Scientist: The target is a putative TetR family transcriptional regulator from Clostridium.

Target sequence: MAKAFTDEEKDIIKNKLKLAARECASKYGMKKTTVDELAKEVGISKGAFYIFYDSKELLFFEMMEDLHEEIYTNAARALIESEGEEESDRLAKAFMTALKSMAENNLMYFLENEIEFLLRKIPKEVKEKHYHSDDFHIKELMELTNFKFSVSYEVASAVVRALILTASKRKEIGEDFDEVIWILVKGACENMLKR

Starting minibinder: SDEEEKADEELRLFLKALKAFRAFMKYNRENRDGKLSGKFLKLAKDFREAYEAFVAFGGKSARLKEQAETLRVIVNYLARKAAQ

Structure prediction before any mutation:
């Protein structure tokens, strides 16, 4: 009888697949990436891919969840490191750290242009069990501090999405991008916090 | 091959460190009372040891490096709050 993959062996292959998906997302996107290409990168057959993931989209969804964890981790550190500063500066620095993490991984295109399509392809029950949305991690960041917000959670989340969309347009914004984004992020943070 | 085996071992050490960091962060989120419990300190130590093993093997990861710095910052913060 052929032996099944151990849990450790599955974790290794799943992580290799997520790394391949991340590279593809950064280069030319999920839509142009095939299962055959992903399987070949990891050294497994196309058929064997489905032992690990039911679909390409589920793989990219799990890669996205890893990315969100990384972004949250860096933002939380920025909040702790800015203890004692004005609340709007602390929140703005945490958000700038999150934006830099996305930019350094060259994943702004994926986050802006493919995430909505991806989420429409993911079964609802999977999203409810596994997706800890940007909204959910934002709640964790808000609870890490005693900040009082003047806007609803829904409005705050929409502001964050708007800032991410703007930050994905570095070429259109031009040479003053870093200063422009800081002004926008700081202004948003000041207006979302109670005084 | 020897190169593939080395890459697989590096990945195994990376995943061990990543799992240890996730366990620490989960505990930290769920236990926000500011106490430096024995379990908190053990989870922090588990990550540090796994990360050091990864680095000693020759592993390089910006992700784990940022996570190590985050853990250090959290531990120092909670130690300061406990002393106050």
């Amino acid at each position: 009888m052929a032996k099944a993959f151990t849990d450790e062996e599955k974790d290794i292959i799943k992580n290799k697949l997520k790394l391949a998906a991340r590279e593809c997302a950064s280069k030319y996107g999920m839509k142009k990436t095939t299962v055959d290409e992903l399987a070949k990168e990891v050294g497994i057959s196309k058929g064997a891919f489905y032992i690990f993931y039911d679909s390409k989209e589920l793989l990219f969804f799990e890669m996205m969840e890893d990315l969100h964890e990384e972004i949250y981790t860096n933002a939380a550190r920025a909040l702790i490191e800015s203890e004692g500063e004005e609340e709007s500066d602390r929140l703005a620095k945490a958000f700038m750290t999150a934006l830099k993490s996305m930019a350094e991984n060259n994943l702004m295109y994926f986050l802006e242009n493919e995430i909505e399509f991806l989420l429409r392809k993911i079964p609802k029950e999977v999203k409810e069990k596994h997706y800890h949305s940007d909204d959910f991690h934002i709640k964790e960041l808000m609870e890490l501090t005693n900040f009082k917000f003047s806007v609803s959670y829904e409005v705050a989340s929409a502001v964050v999405r708007a800032l991410i969309l703007t930050a994905s347009k570095r070429k259109e914004i031009g040479e003053d991008f870093d200063e422009v984004i800081w002004i926008l992020v700081k202004g948003a943070c000041e207006n979302m916090l109670k005084r | 091959s020897d190169e593939e085996e080395k890459a697989d071992e590096e990945l195994r050490l990376f995943l061990k460190a990543l799992k240890a960091f996730r366990a620490f962060m989960k505990y930290n989120r769920e236990n926000r009372d500011g106490k430096l419990s024995g379990k908190f300190l053990k989870l922090a130590k588990d990550f540090r040891e796994a990360y050091e093993a990864f680095v000693a093997f020759g592993g390089k990861s910006a992700r784990l490096k940022e996570q190590a710095e985050t853990l250090r910052v959290i531990v120092n913060y909670l130690a300061r709050k406990a002393a106050q």

Colleague: Every structure and binding effect here is inferred by computation rather than measured.

Scientist: Is the interaction likely to be reinforced by Lys6Arg and Gln67Arg in the binder? Neither original residue keeps steady contact with the target.

Colleague: Yes, likely reinforced, so this becomes the reference, the design we build on. Arg6 makes no steady contact and Arg67 only grazes target Glu70. Binder Arg32 gains a salt bridge while Glu66 loses one, leaving no clear explanation.

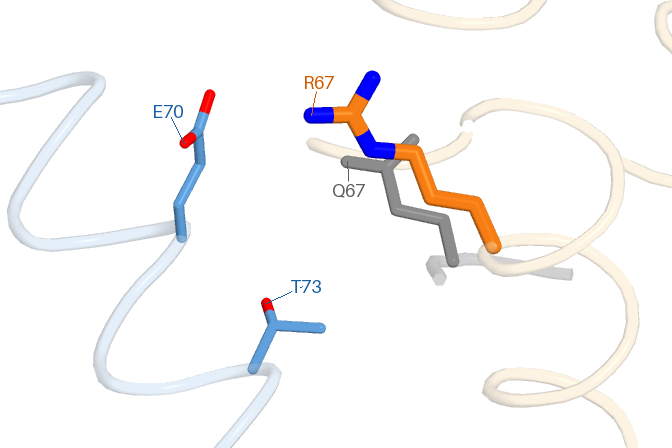
Gln67Arg, with the old side chain gray, the new one orange, and target Glu70 and Thr73 blue. The close-ups each come from a single predicted structure, whose polar contacts are dashed; some don't hold up in repeat predictions, and the text doesn't count them.

Scientist: Do Met25Lys and Glu66Asp leave the target bound more firmly? Met25 rests against target Tyr72 and Thr73, and Glu66 has a backbone hydrogen bond to target Arg77.

Colleague: No, far less firmly, by prediction. No reliable bound arrangement emerges. Burying a charge in methionine's place may be costly, though the shorter aspartate could also matter.

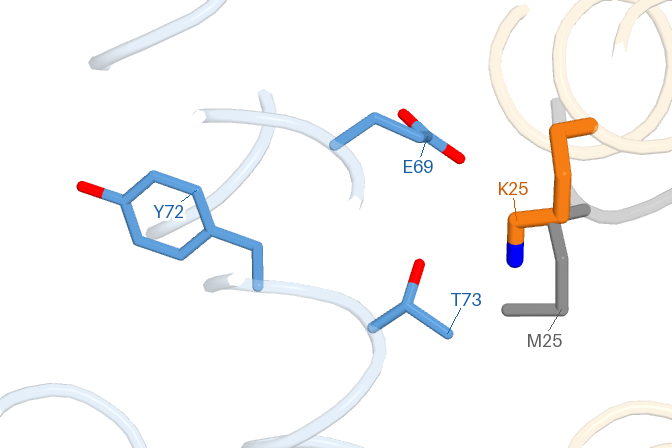
Met25Lys beside target Glu69, Tyr72 and Thr73.

Scientist: Say we engineer in Arg32Pro and Arg63Tyr. These arginines pair with target Glu143 and Glu70, but sit near target Lys139 and Arg22, respectively. Gain, loss, or no real change?

Colleague: A predicted gain, and both carry forward. Pro32, in a loop, brushes target Glu143, while Tyr63 hydrogen-bonds to target Glu70. Binder Arg29 adds a hydrogen bond to target His137, and Leu78 meets target Leu144. Relief from like-charge repulsion may contribute.

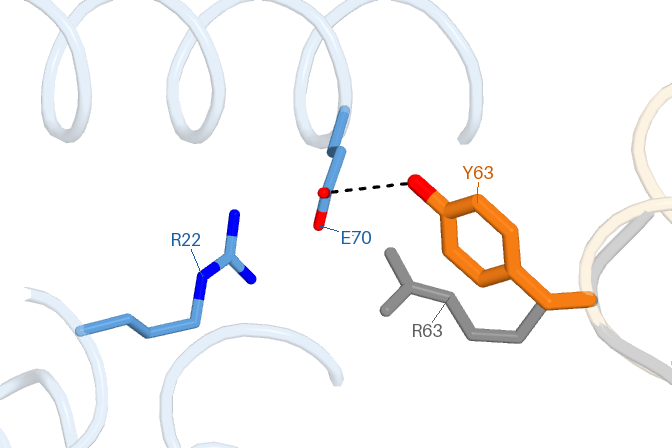
Arg63Tyr with target Arg22 and Glu70.

Scientist: Is Pro32Arg with Asn76Asp an upgrade? Pro32 only skims target Glu143, and Asn76 has no steady partner.

Colleague: No, more of a predicted sidegrade, so the reference stays. Arg32 forms salt bridges with target Glu69 and Glu140, but the binder shifts and loses packing against target Asn15, Tyr72 and Thr73. These effects may cancel. Asp76 remains unengaged.

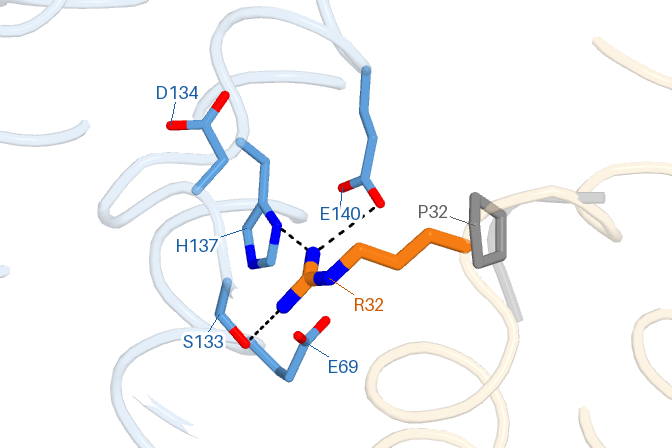
Pro32Arg near target Glu69, His137 and Glu140, with the old binder overlaid on the new pose.

Scientist: Are Ala17Thr and Lys19Asn likely to reinforce the interaction? Ala17 makes no lasting contact, while Lys19 forms a salt bridge with target Asp11.

Colleague: No, likely undermined, and badly. Thr17 finds no partner. Asn19 still touches Asp11 but cannot complement its charge, and binder Arg29 loses several contacts. Either loss could contribute.

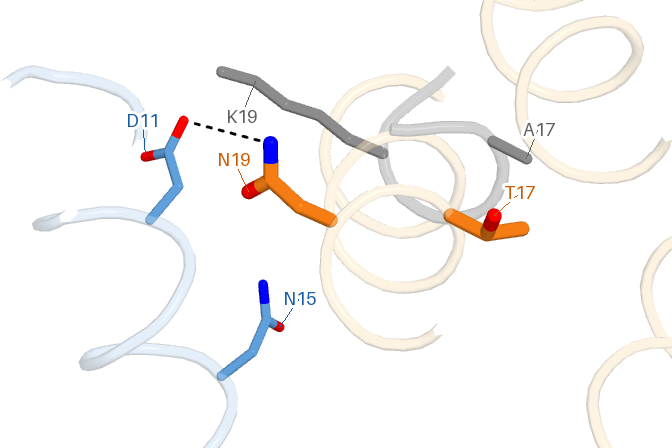
Lys19Asn and Ala17Thr with target Asp11 and Asn15.

Scientist: I'm curious whether Glu69Phe and Tyr77Phe hold the target more firmly. Binder Glu69 pairs with target Arg77, and Tyr77 lies against target Ile80 and Glu83.

Colleague: No, the predicted hold is far weaker, with no trustworthy placement of the binder. Removing the charge pair is a plausible cause, but the two substitutions cannot be separated here.

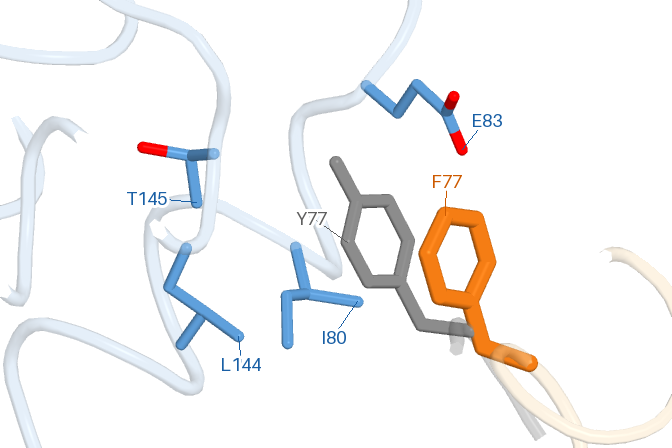
Tyr77Phe overlaid on the earlier pose, near target Ile80, Glu83 and Leu144.

Scientist: Suppose we introduce Leu11Tyr and Pro32Tyr. Leu11 lightly contacts target Ile12 and Lys16, as Pro32 does target Glu143. Gain, loss, or no real change?

Colleague: A computed loss. Tyr11 settles against target Lys16, and Tyr32 against target Phe136 and Glu140. The binder moves, perhaps to accommodate the rings, giving up a salt bridge to target Glu8 and packing at target Tyr72 and Thr73.

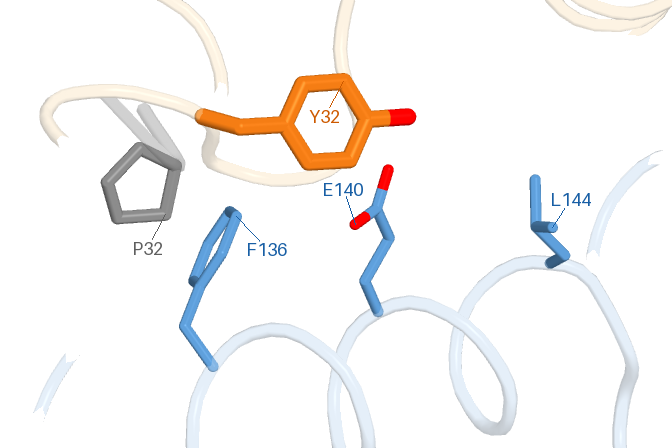
Pro32Tyr near target Phe136, Glu140 and Leu144, with the old binder overlaid on the new pose.

Scientist: Is Leu18Lys with Arg22Lys an upgrade? Leu18 grazes target Asn15, and binder Arg22 packs and pairs with target Asp66, near target Lys18.

Colleague: No, a large predicted downgrade. The binder's new Lys18 still only grazes Asn15, and Lys22 keeps the salt bridge without the packing. Hydrogen bonds to target His137 and Glu70 disappear. Extra positive charge near the target's lysine may be unwelcome.

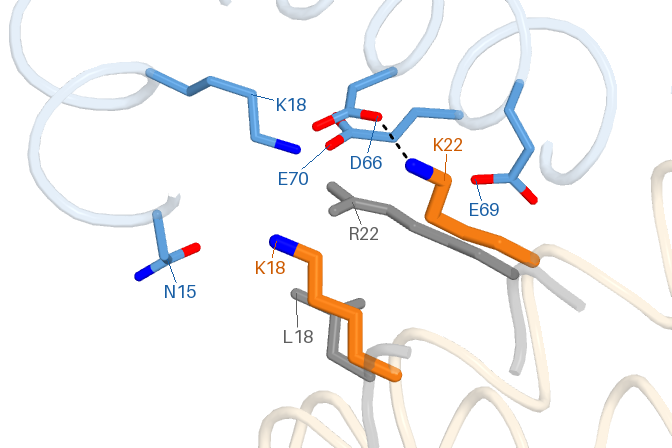
Arg22Lys and Leu18Lys with target Asn15, Lys18 and Asp66.

Scientist: Is Arg22Lys likely to reinforce binding alongside Thr70Ala? Arg22 pairs with target Asp66, while Thr70 touches target Thr73 and hydrogen-bonds to target Arg77.

Colleague: No, it likely undermines it. Lys22 preserves arginine's contacts, but Ala70 retains only packing against Arg77. Losing threonine's hydroxyl and bulk may outweigh the new hydrogen bonds from binder Arg67.

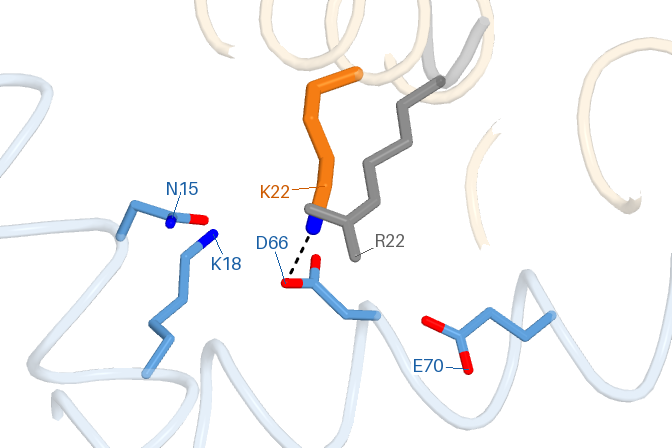
Arg22Lys among target Asn15, Lys18, Asp66 and Glu70.

Scientist: Do Arg29Leu and Glu69Arg give a firmer hold? Arg29 pairs with target Glu69 and contacts target Tyr72, His137 and Glu140. The binder's own Glu69 pairs with target Arg77.

Colleague: No, a much looser one is expected. Leu29 nestles against target Tyr72, Phe136 and Glu140 but cannot make arginine's polar bonds. Arg69 reaches target Glu81, yet also faces the positive Arg77. Both substitutions could spoil the charge matching.

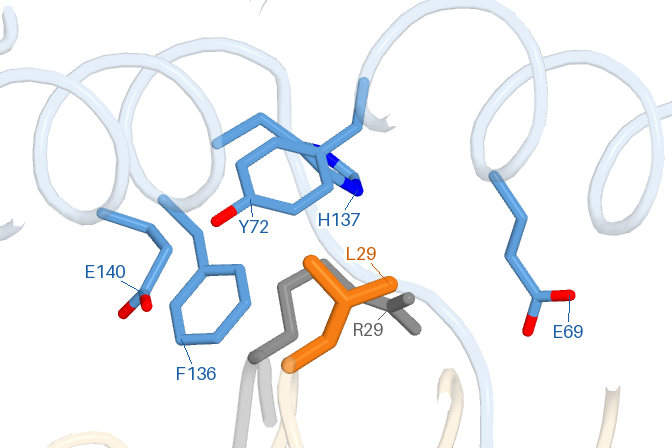
Arg29Leu among target Glu69, Tyr72, Phe136, His137 and Glu140.

Scientist: Say we make Lys19Asp and Asn28Tyr. Lys19 pairs with target Asp11, and Asn28 just reaches target Tyr72. Gain, loss, or no real change?

Colleague: A large predicted loss, with no dependable pose to inspect. Aspartate would presumably repel Asp11, and the tyrosine might crowd the interface.

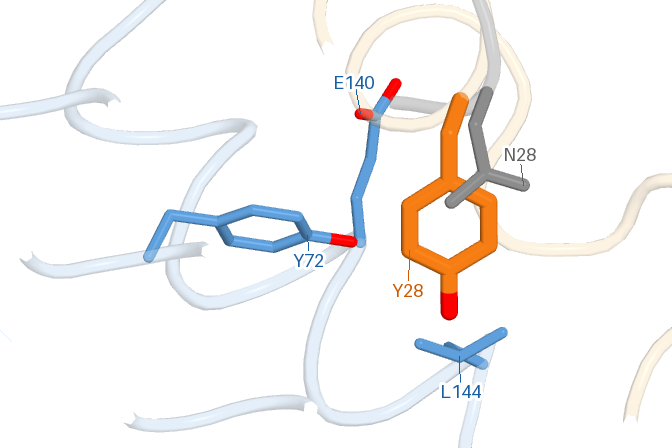
Asn28Tyr overlaid on the earlier pose, near target Tyr72, Glu140 and Leu144.

Scientist: Is Glu52Ala with Tyr77Phe an upgrade? Glu52, on the second helix, has no steady target contact. Tyr77, on the third, lies against target Ile80 and Glu83.

Colleague: Yes, a predicted upgrade, and the new reference. Ala52 makes no steady contact, while Phe77 sits against target Ile80 and Leu144, a greasy patch that plausibly suits a ring without a hydroxyl. The binder shifts, its Asp8 pairing with target Lys16 and its Arg22 escaping target Lys18. This also casts suspicion on Glu69Phe in the earlier pairing.

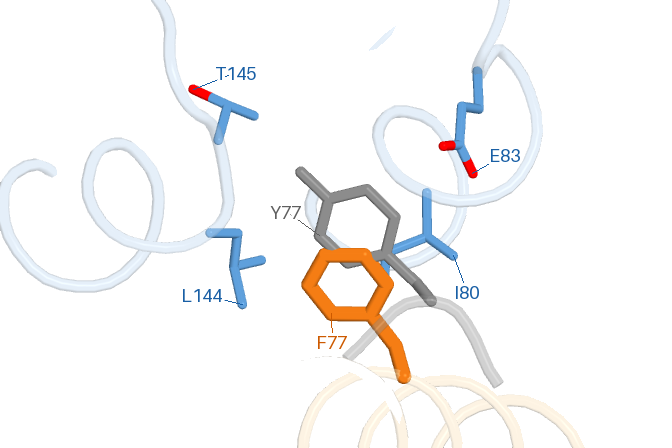
Tyr77Phe with target Ile80, Glu83, Leu144 and Thr145.

Scientist: Is the interaction likely to be reinforced by Leu18Asn and Arg29Val? Leu18 now brushes target Glu69, while Arg29 leans on target Phe136 and pairs with target Glu140.

Colleague: No, likely severely undermined. Asn18 loses touch, and Val29 contacts target Tyr72 and Glu140 without a salt bridge. As with leucine, a nonpolar side chain seems a poor match for this acidic neighborhood.

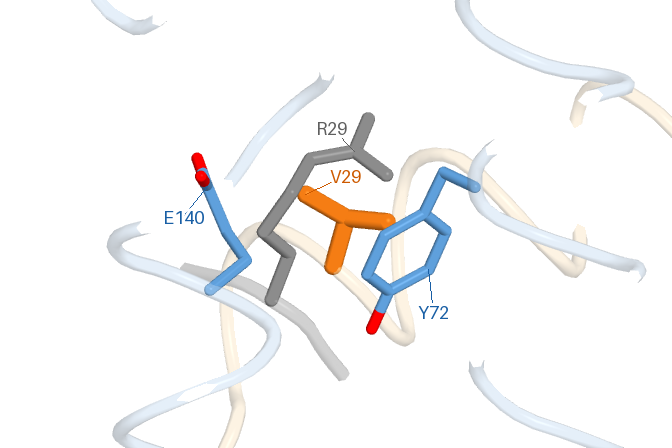
Arg29Val near target Tyr72 and Glu140, with the old binder overlaid on the new pose.

Scientist: Would Arg12Leu and Arg22His leave the target bound more firmly? Arg12 pairs with target Glu8 and touches target Ile12, and Arg22 bridges target Asp66 and Glu69.

Colleague: No, about as firmly in the prediction, so the reference stands. Leu12 keeps the packing, and His22 hydrogen-bonds to target Glu69, which may be enough. Even binder Lys19 loses its salt bridge without a net penalty, so that bond alone may not explain the earlier losses.

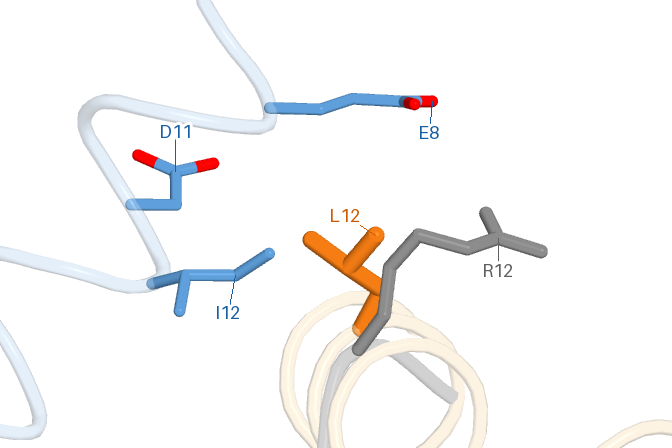
Arg12Leu beside target Glu8, Asp11 and Ile12.

Scientist: Suppose we make Tyr63Arg and Phe77Tyr. Tyr63 hydrogen-bonds to target Glu70, and Phe77 covers target Ile80 and Leu144. Gain, loss, or no real change?

Colleague: No real change is predicted, and neither is kept. Arg63 pairs with Glu70 but approaches target Arg22, perhaps offsetting the attraction. Tyr77 retains both hydrophobic partners and hydrogen-bonds to the backbone of Leu144.

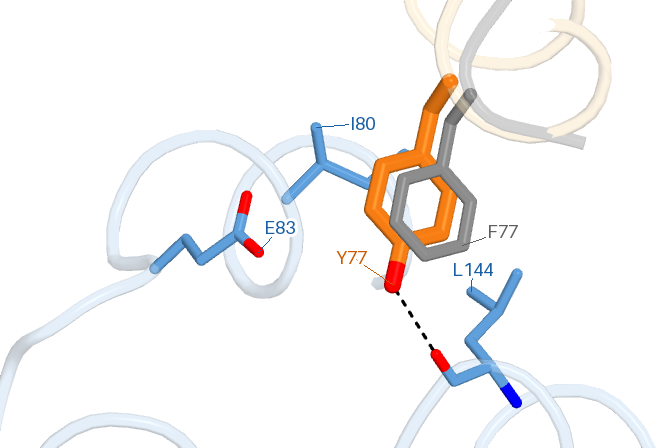
Phe77Tyr with target Ile80, Glu83 and Leu144.

Scientist: Is Phe77Tyr an upgrade with Glu5Lys instead? Glu5 has no steady partner, and Phe77 again starts against target Ile80 and Leu144.

Colleague: No, a modelled downgrade. Lys5 stays unengaged, Tyr77 trades Leu144 for target Glu83, and binder Asp8 loses its salt bridge. Tyrosine may match phenylalanine only when it keeps Leu144, though the charge reversal could also be responsible.

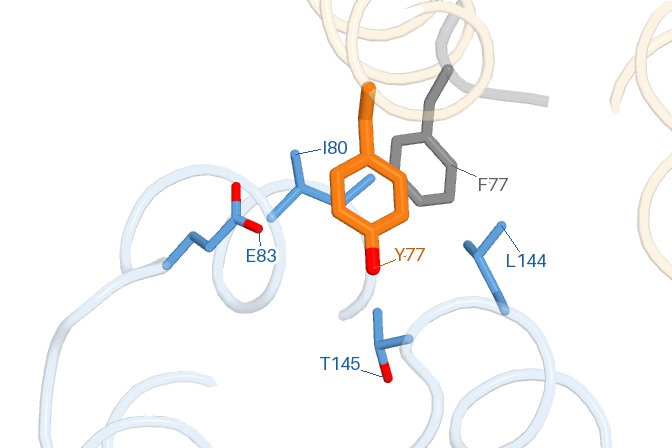
Phe77Tyr near target Ile80, Glu83, Leu144 and Thr145.

Scientist: Are Lys19Gln and Met25Arg likely to reinforce the interaction? Lys19 pairs with target Asp11, and Met25 now only skims target Glu140.

Colleague: No, likely greatly undermined. Gln19 scarcely reaches target Asp11 and Asn15. Arg25 pairs with target Glu69 and Glu70, but the binder shifts and sheds contacts made by its Asp8 and Leu11. The new salt bridges may come at the expense of the overall fit.

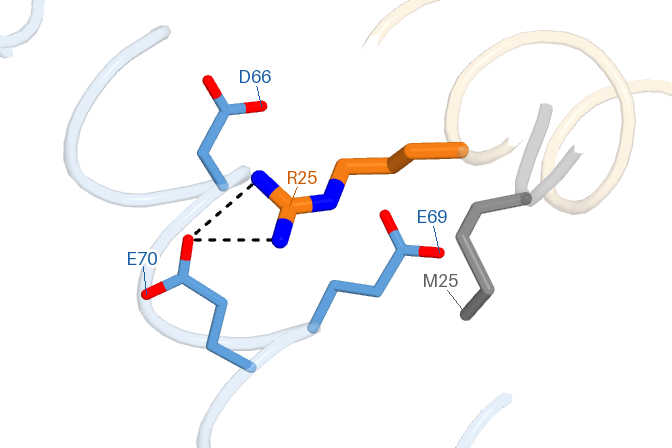
Met25Arg near target Asp66, Glu69 and Glu70, with the old binder overlaid on the new pose.

Scientist: Which design comes out best across the rounds?

Colleague: The one carrying Lys6Arg, Arg32Pro, Glu52Ala, Arg63Tyr, Gln67Arg and Tyr77Phe. It is predicted to bind far better than the start, with a confidently modelled interface.

Its sequence: SDEEERADEELRLFLKALKAFRAFMKYNRENPDGKLSGKFLKLAKDFREAYAAFVAFGGKSAYLKERAETLRVIVNFLARKAAQ

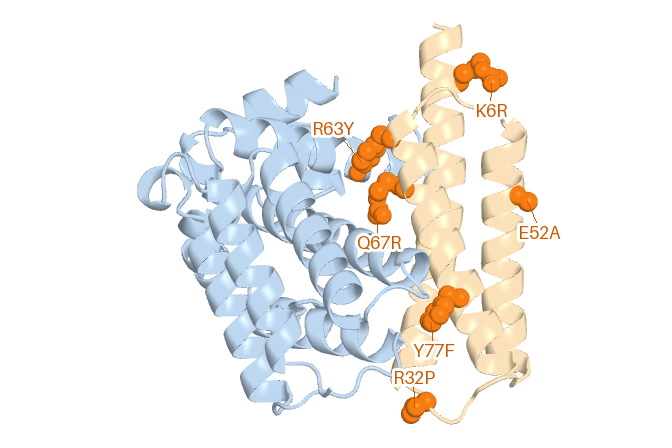
The final complex, with the target pale blue, the binder pale orange and the changed side chains as orange spheres.

Scientist: What does this target want from a binder?

Colleague: The predictions favor two helices combining hydrophobic packing with matched charges. On the binder's first helix, Leu11 and Leu15 cover target Ile12, and Asp8 meets target Lys16. Positive side chains at 19 and 29 face target Asp11 and Glu140, while positions 12 and 22 tolerate leucine and histidine together.

On the third helix, they favor Tyr63 and Arg67 beside target Glu70, a hydrogen-bonding threonine at 70 against target Arg77, and nonpolar Val73, Phe77 and Leu78 over target Ile80 and Leu144.

They disfavor positive charge at binder position 25, lysine at 22, polar replacements for Leu18, and removing the binder's Lys19, Arg29 or Glu69. Because every round pairs two substitutions, these individual preferences remain inferences.